Side-chain edits in a minibinder against a bacterial PIN domain-containing protein

Target, a PIN domain-containing protein (possibly a single domain of it): MSKTLALDTNILVRAVLGDKVSNLLEKYNNNCQFLTPNNCYQELERHLPQILQKRKFQSDISSQAIADLAKIVIPITEEDYLQYKNEAQRRIKVRDPNDWEVVALAMHFDCPIWTEDKDFFGIGIATWNSQNVEIYLMQ

Starting binder, 74 residues: DEEYLAILRSGDVEAVRELFERLVREKGSARRAARKFFRLLLAAEVENEEVLNAAQEIIKRGLKSKDGFLDLNQ

Folding the sequences together gives this model.
Amino acid sequence: MSKTLALDTNILVRAVLGDKVSNLLEKYNNNCQFLTPNNCYQELERHLPQILQKRKFQSDISSQAIADLAKIVIPITEEDYLQYKNEAQRRIKVRDPNDWEVVALAMHFDCPIWTEDKDFFGIGIATWNSQNVEIYLMQ
Amino acid sequence: DEEYLAILRSGDVEAVRELFERLVREKGSARRAARKFFRLLLAAEVENEEVLNAAQEIIKRGLKSKDGFLDLNQ
Repeated sequence: MSKTLALDTNILVRAVLGDKVSNLLEKYNNNCQFLTPNNCYQELERHLPQILQKRKFQSDISSQAIADLAKIVIPITEEDYLQYKNEAQRRIKVRDPNDWEVVALAMHFDCPIWTEDKDFFGIGIATWNSQNVEIYLMQ
Repeated sequence: DEEYLAILRSGDVEAVRELFERLVREKGSARRAARKFFRLLLAAEVENEEVLNAAQEIIKRGLKSKDGFLDLNQ
């Protein structure tokens, strides 16, 4: 049975812009399901073009990088996890409007969360940062 | 990788194309090579417009590859 892991938006950003997250996704893609709320992709679509435009990249390279990532980290529609909204909101502080969605997704699939955000600490769902997530992925 | 960054900073568009072909062989996939190439381009902070434009077209083509093995073009 393959392992499942829910990713937040910051991990998506790191997957596009950095080697560590991207290499882990490539290494474990055949053995793991990587999932994220669709709204995290919407957030990525708002932010990535701004980051890349400062480096004089063409505007369409952002959308192609995001489309490529979506083949590896699968967007899940709100419809699938909406039933967990109230409980997810109760467990987590609402600083980022997408935080409850990552929590609710993880509840729906009964899976851990991959995040660097300390706001997920203590909510009763296992969390993995990038330094340690390979411990989970290797099991 | 210092060697790869030096090639990207060289201003030599043909050397940059050859670097991509090397990455395709190393990764076994045009899509994976394009991801690494994109990150190398970011890290190199290339300002040479001819190199930047050529590299971006390579990246876009590689990311659109349907399947790495079917589309290696070797």

The target site combines nonpolar residues (Val16, Leu17, Leu52, Phe57, Ile61) with acidic ones (Asp19, Glu26, Asp60, Asp68). It is mostly helical but includes a loop from Lys56 to Gln58, and the binder meets it with helices 3 and 4. All structures and outcomes here are computed predictions, untested by experiment.

Every edit is made in the binder. Each design is compared with the parent sequence, the best one up to that point.

(1) The edit p.Leu63Ala shortens a helix 4 leucine that rests against target Gln64 and Asp68. It is predicted to be severely damaging. The binder can no longer be placed with confidence, suggesting that alanine is too small to cover this part of the target helix.

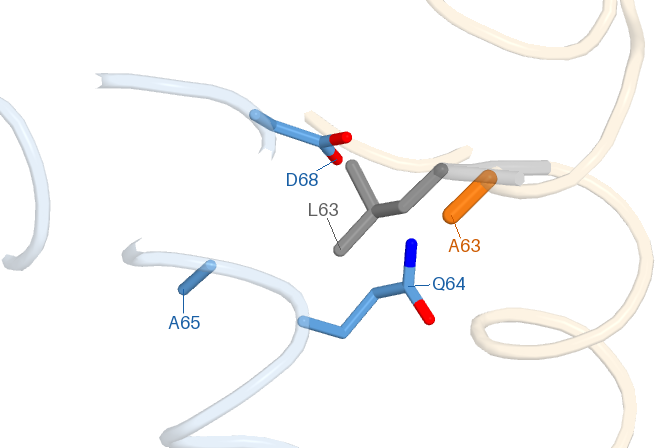
The edit p.Leu63Ala near target Gln64, Ala65 and Asp68, with the old side chain gray, the new one orange and target residues blue. Only one of the repeated predictions is pictured each time, with dashes for its possible hydrogen bonds; the discussion ignores those that don't recur across predictions.

(2) In helix 3, p.Arg32Asn replaces an arginine lying against target Glu26. The prediction is that it is tolerated, without gain, so the parent sequence stands. Asn32 hydrogen-bonds to Glu26, whose salt bridge passes from binder Arg35 to binder Lys27. These exchanges may roughly cancel.

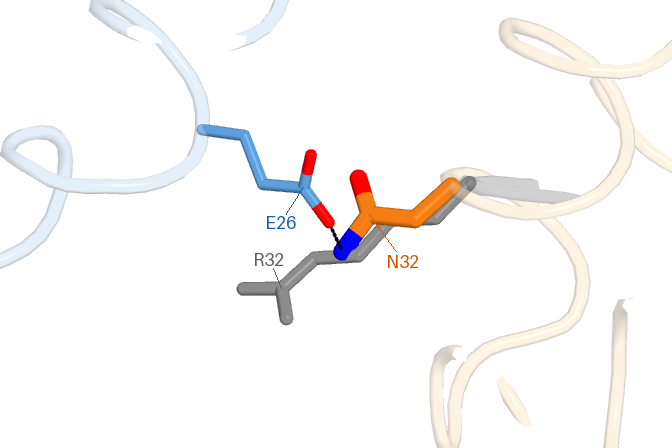
The edit p.Arg32Asn beside target Glu26.

(3) Binder Arg35, in helix 3, forms salt bridges with target Glu26 and Asp68, and p.Arg35Ile makes it nonpolar. This is predicted to be damaging. No reliable binding mode emerges, probably because isoleucine cannot pair with the carboxylates.

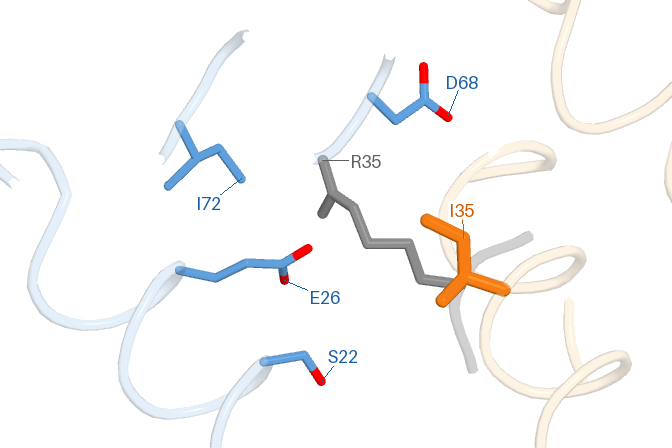
The edit p.Arg35Ile with target Ser22, Glu26, Asp68 and Ile72.

(4) This design combines p.Asn53Leu and p.Gln56Leu in helix 4. Asn53 only grazes target Gln58, whereas Gln56 contacts target Phe57, Gln58 and Ile61 and hydrogen-bonds to the Gln58 backbone. The pair is predicted to be highly damaging, and the binder's placement becomes uncertain. Loss of the hydrogen bond is a plausible cause, although neither edit is tested alone.

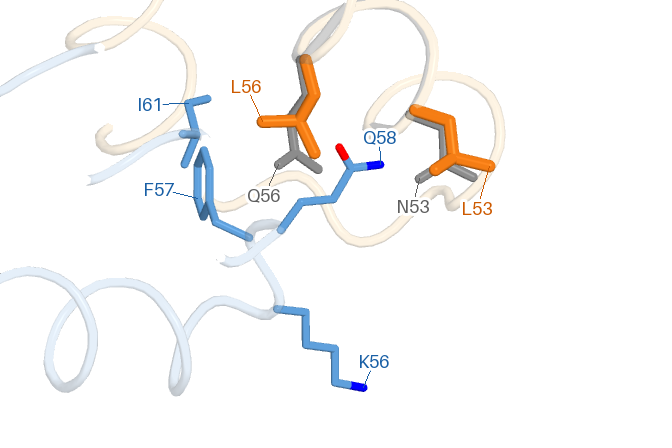
The edits p.Asn53Leu and p.Gln56Leu, overlaid on the parent's pose, with target Lys56, Phe57, Gln58 and Ile61.

(5) The edit p.Leu63Phe puts an aromatic ring where leucine meets target Gln64 and Asp68. It is predicted to be tolerated but no better, and is not retained. Phe63 keeps those neighbours and also reaches target Ala65, so the surface appears to accept a larger nonpolar group.

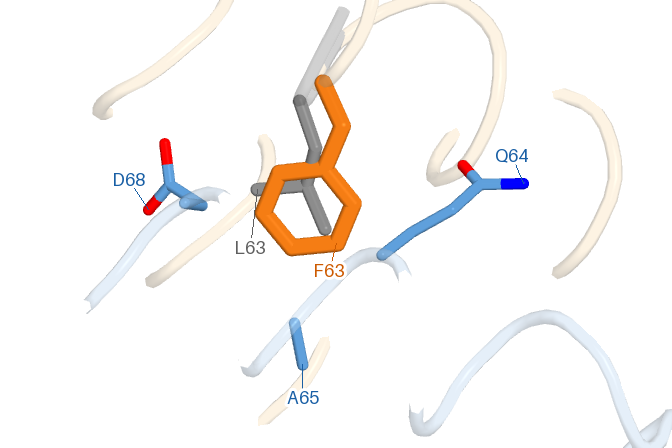
The edit p.Leu63Phe with target Gln64, Ala65 and Asp68.

(6) With p.Asn48Asp, a loop residue lacking any stable target contact becomes acidic. The edit is predicted to be neutral, and the parent sequence stays. Asp48 likewise remains clear of the target, which probably explains the result.

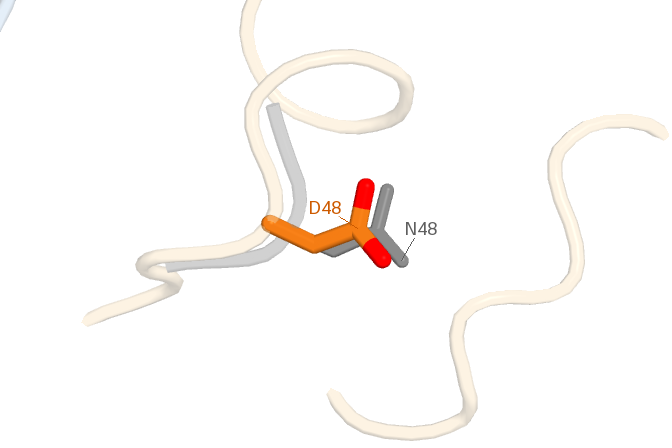
The edit p.Asn48Asp, with no target residue near enough to draw.

(7) Binder Lys64 in helix 4 touches target Gln64, and p.Lys64Ala trims it to a methyl group. The truncation is predicted to be tolerated, with no benefit to carry forward. Ala64 makes no lasting contact, implying that the lysine contributes little.

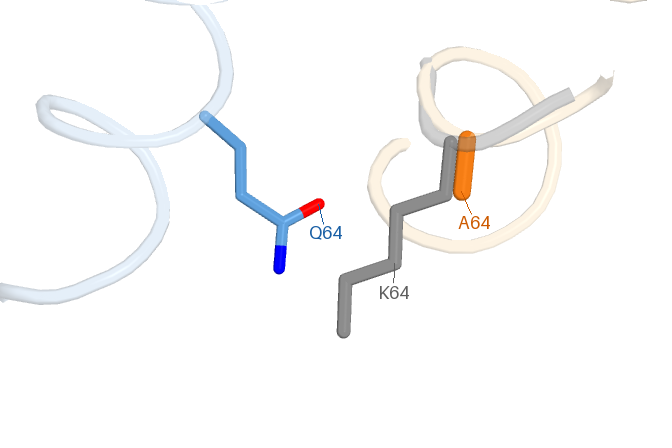
The edit p.Lys64Ala beside target Gln64.

(8) Here p.Arg39Tyr accompanies p.Leu63Arg. Arg39, in helix 3, lies along target Leu17 to Asp19, forming a salt bridge with Asp19 and a hydrogen bond to Ser22; binder Leu63 meets target Gln64 and Asp68. Together the edits are predicted to be damaging. The modelled complex is unreliable, and either the lost ion pair or the new charge at position 63 could be responsible.

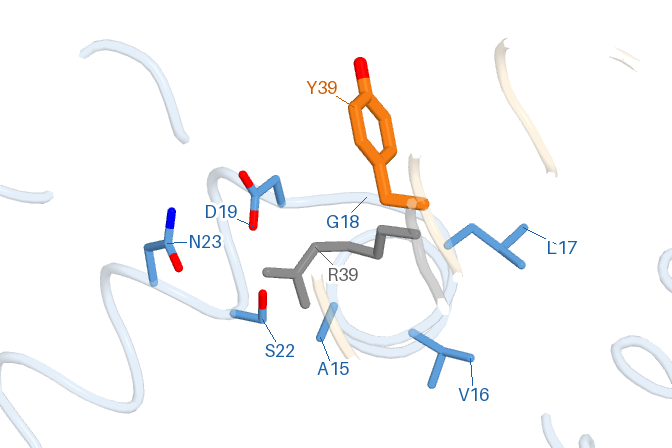
The edit p.Arg39Tyr with target residues including Leu17, Gly18, Asp19 and Ser22.

(9) The edits p.Gln56Phe and p.Lys60His introduce rings into helix 4. Gln56 hydrogen-bonds to the backbone of target Gln58, while binder Lys60 hydrogen-bonds to the same residue and pairs with target Asp60. A strongly damaging effect is predicted, with no dependable binding geometry. The rings probably cannot reproduce these polar links, though their separate effects are unknown.

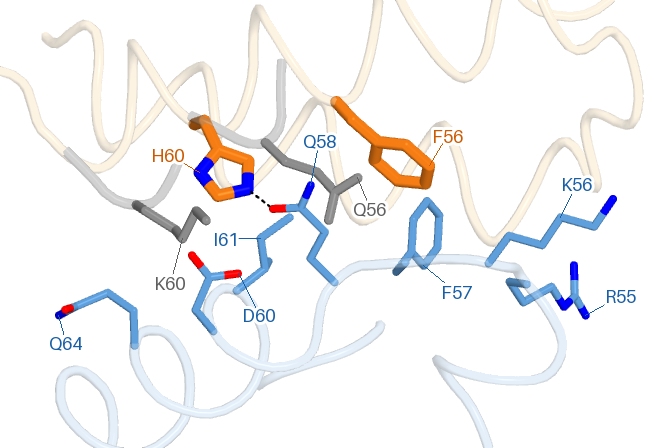
The edits p.Gln56Phe and p.Lys60His near target Phe57, Gln58, Asp60 and Ile61.

(10) The edit p.Arg35Asp reverses the charge of the residue bridging target Glu26 and Asp68. It is predicted to be severely damaging. The binder finds no convincing position, consistent with repulsion between aspartate and the target's acids.

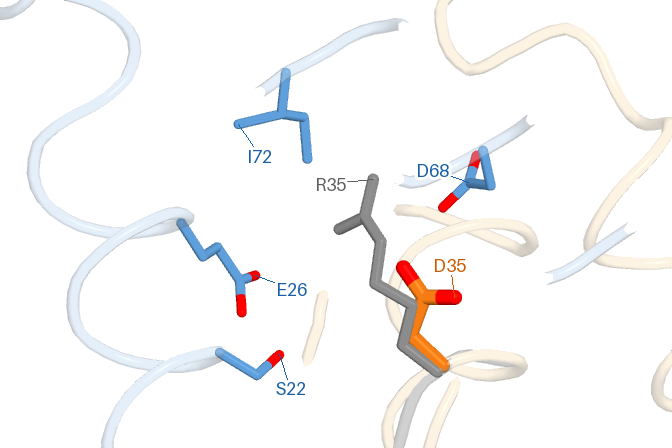
The edit p.Arg35Asp with target Ser22, Glu26, Asp68 and Ile72.

(11) In helix 4, p.Ile59Leu reshapes a side chain touching target Ile61, and p.Leu63Asn places an amide where leucine meets target Gln64 and Asp68. The combination is predicted to be highly damaging and leaves the interface unresolved. Design 1 makes lost nonpolar bulk at position 63 a likely factor, but Leu59 may also contribute.

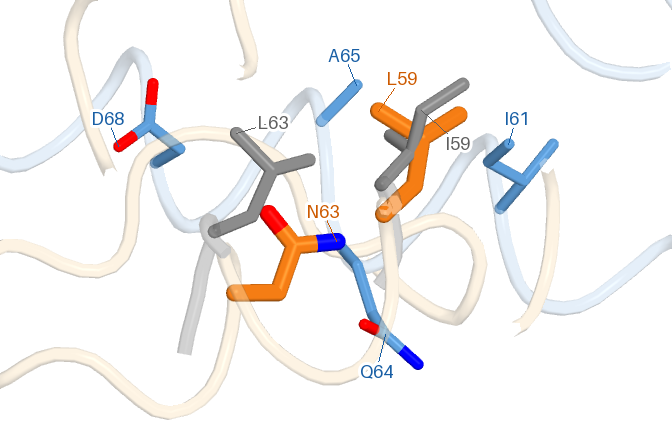
The edits p.Ile59Leu and p.Leu63Asn, overlaid on the parent's pose, with target Ile61, Gln64, Ala65 and Asp68.

(12) With p.Leu63Lys, a positive charge replaces the leucine next to target Gln64 and Asp68. This is predicted to be very damaging, and no trustworthy complex results. Any attraction to Asp68 apparently fails to compensate for leucine's nonpolar packing.

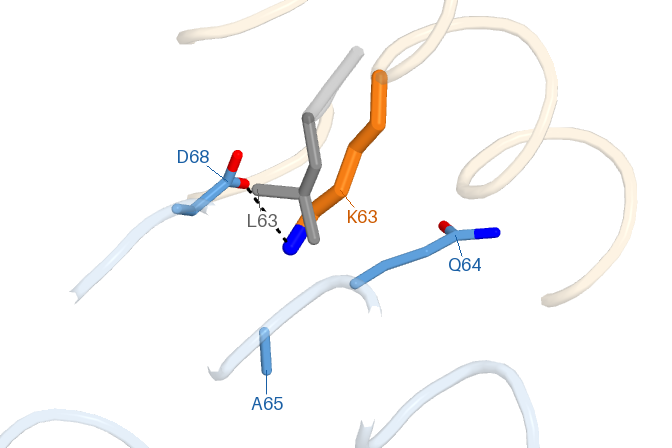
The edit p.Leu63Lys with target Gln64, Ala65 and Asp68.

(13) This design joins p.Phe38Leu with p.Leu63Phe. Phe38, in helix 3, sits against target Val16, Leu52, Phe57 and Ile61, and binder Leu63 against target Gln64 and Asp68. The pair is predicted to be advantageous, and the design becomes the parent sequence. Leu38 retains only target Phe57 and Ile61, while Phe63 adds target Ala65. Binder Arg39 now reaches target Val16, binder Leu42 shifts from target Leu17 to target Leu52, and binder Lys27 pairs with target Glu26. The smaller Leu38 may let its neighbours settle closer. Since Phe63 alone is neutral, the gain could come from Leu38 or from the combination.

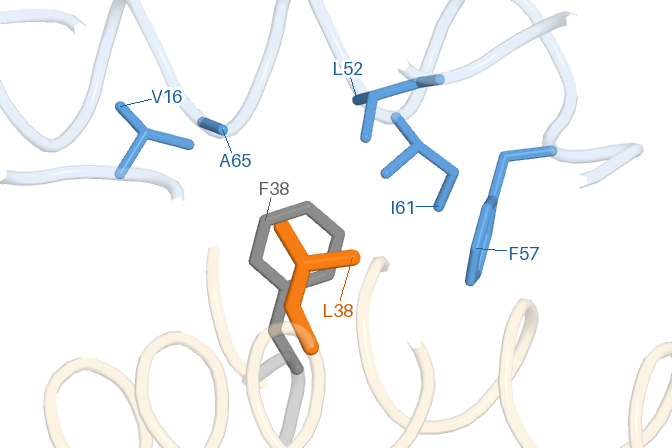
The edit p.Phe38Leu among target Val16, Leu52, Phe57, Ile61 and Ala65.

(14) In helix 3, p.Arg35Tyr is paired with p.Leu42Glu. Arg35 bridges target Glu26 and Asp68, and binder Leu42 contacts target Leu52, Arg55 and Phe57. The edits are predicted to be severely damaging, with the binder's position left in doubt. Removing the salt bridges and setting a carboxylate against nonpolar residues are both plausible causes.

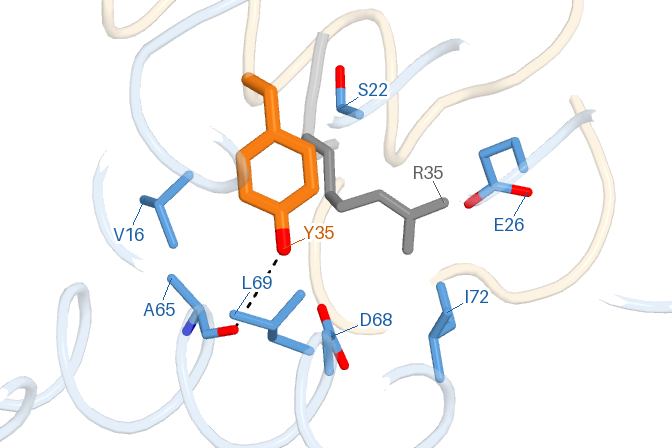
The edit p.Arg35Tyr with target residues including Val16, Glu26, Asp68 and Ile72.

(15) The edit p.Lys66Ser changes a loop lysine that has no persistent target contact. It is predicted to be tolerated, with little change, and is not kept. Ser66 also stays off the target; binder Leu52 picks up a contact with target Lys56, without evident benefit.

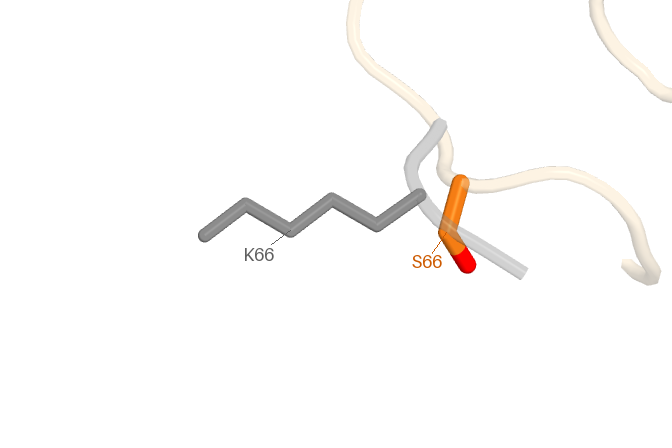
The edit p.Lys66Ser, with no target residue within drawing range.

(16) Binder Leu70, another loop residue without a stable partner on the target, is shortened by p.Leu70Ala. The predicted effect is neutral, leaving the parent sequence in place. Ala70 gains no contact, so this position probably matters little to the interface.

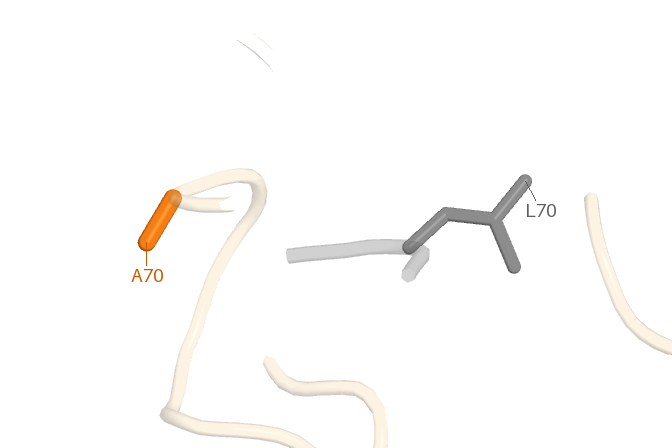
The edit p.Leu70Ala, with the old binder overlaid on the new pose and no target residue close enough to show.

(17) The edit p.Leu52Phe enlarges a helix 4 residue that does not consistently touch the target in the parent sequence. It is predicted to be strongly advantageous and is carried forward. Binder Phe52 lies against target Lys56 and Phe57, although binder Arg39 loses a hydrogen bond to the backbone of target Gly18. The ring probably spans a gap to the target loop that leucine only marginally reaches.

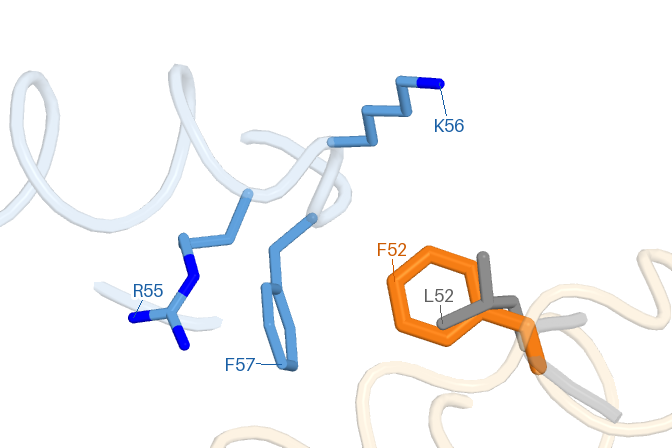
The edit p.Leu52Phe with target Arg55, Lys56 and Phe57.

(18) Here p.Arg35His alters the partner of target Glu26 and Asp68, and p.Phe52Met replaces the ring against target Lys56 and Phe57. The pair is predicted to be highly damaging. His35 touches target Val16 instead of the acids, and Met52 keeps only Phe57. Histidine is shorter than arginine and mostly uncharged, while methionine lacks a broad ring, so both edits may contribute.

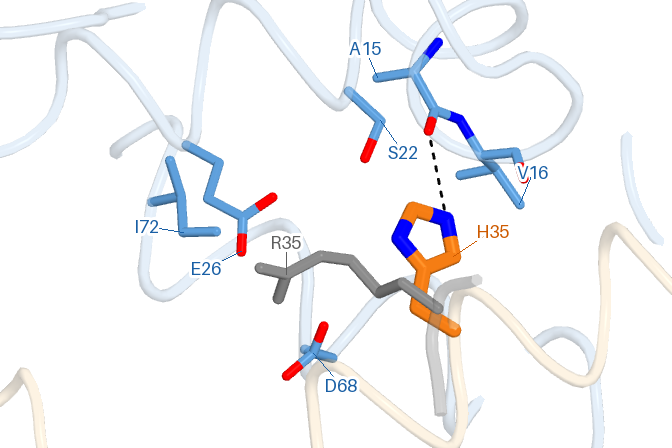
The edit p.Arg35His with target residues including Val16, Ser22, Glu26 and Asp68.

Design 17 is the best overall. It carries p.Phe38Leu, p.Leu52Phe and p.Leu63Phe, which together are predicted to be strongly advantageous over the start, and its interface is modelled with confidence.

Final binder: DEEYLAILRSGDVEAVRELFERLVREKGSARRAARKFLRLLLAAEVENEEVFNAAQEIIKRGFKSKDGFLDLNQ

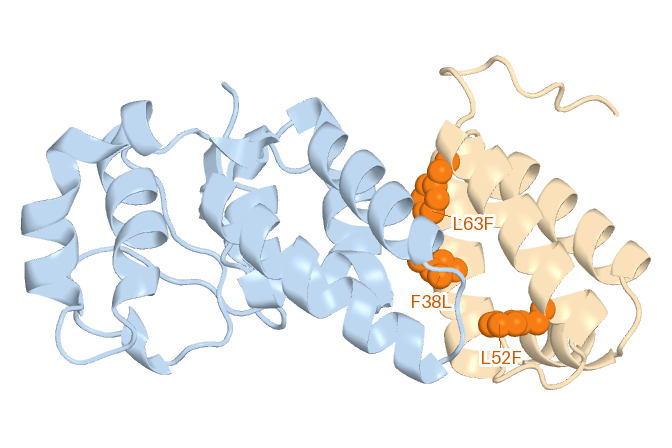
The final complex, with the target pale blue, the binder pale orange and side chains that differ from the start as orange spheres.

The predictions favor a binder that covers target Phe57 and Ile61 with nonpolar side chains, here binder Leu38, Leu41, Leu42 and Ile59, and extends an aromatic ring from position 52 to the target loop. Bulk is not always preferred: alongside Phe63, leucine does better than phenylalanine at position 38. Binder position 63 suits leucine or phenylalanine, whereas alanine and lysine should be avoided.

The predictions also favor positive charges facing the target's acids, most clearly binder Arg35 opposite target Glu26 and Asp68, since every design replacing it fares worse. Binder Arg39 (to target Asp19), Lys60 (to target Asp60) and Gln56 (to the target Gln58 backbone) appear worth keeping, as does an uncharged position 42, though that evidence comes only from paired edits. Binder positions 32, 48, 64, 66 and 70 each tolerate the edit tried, without predicted gain.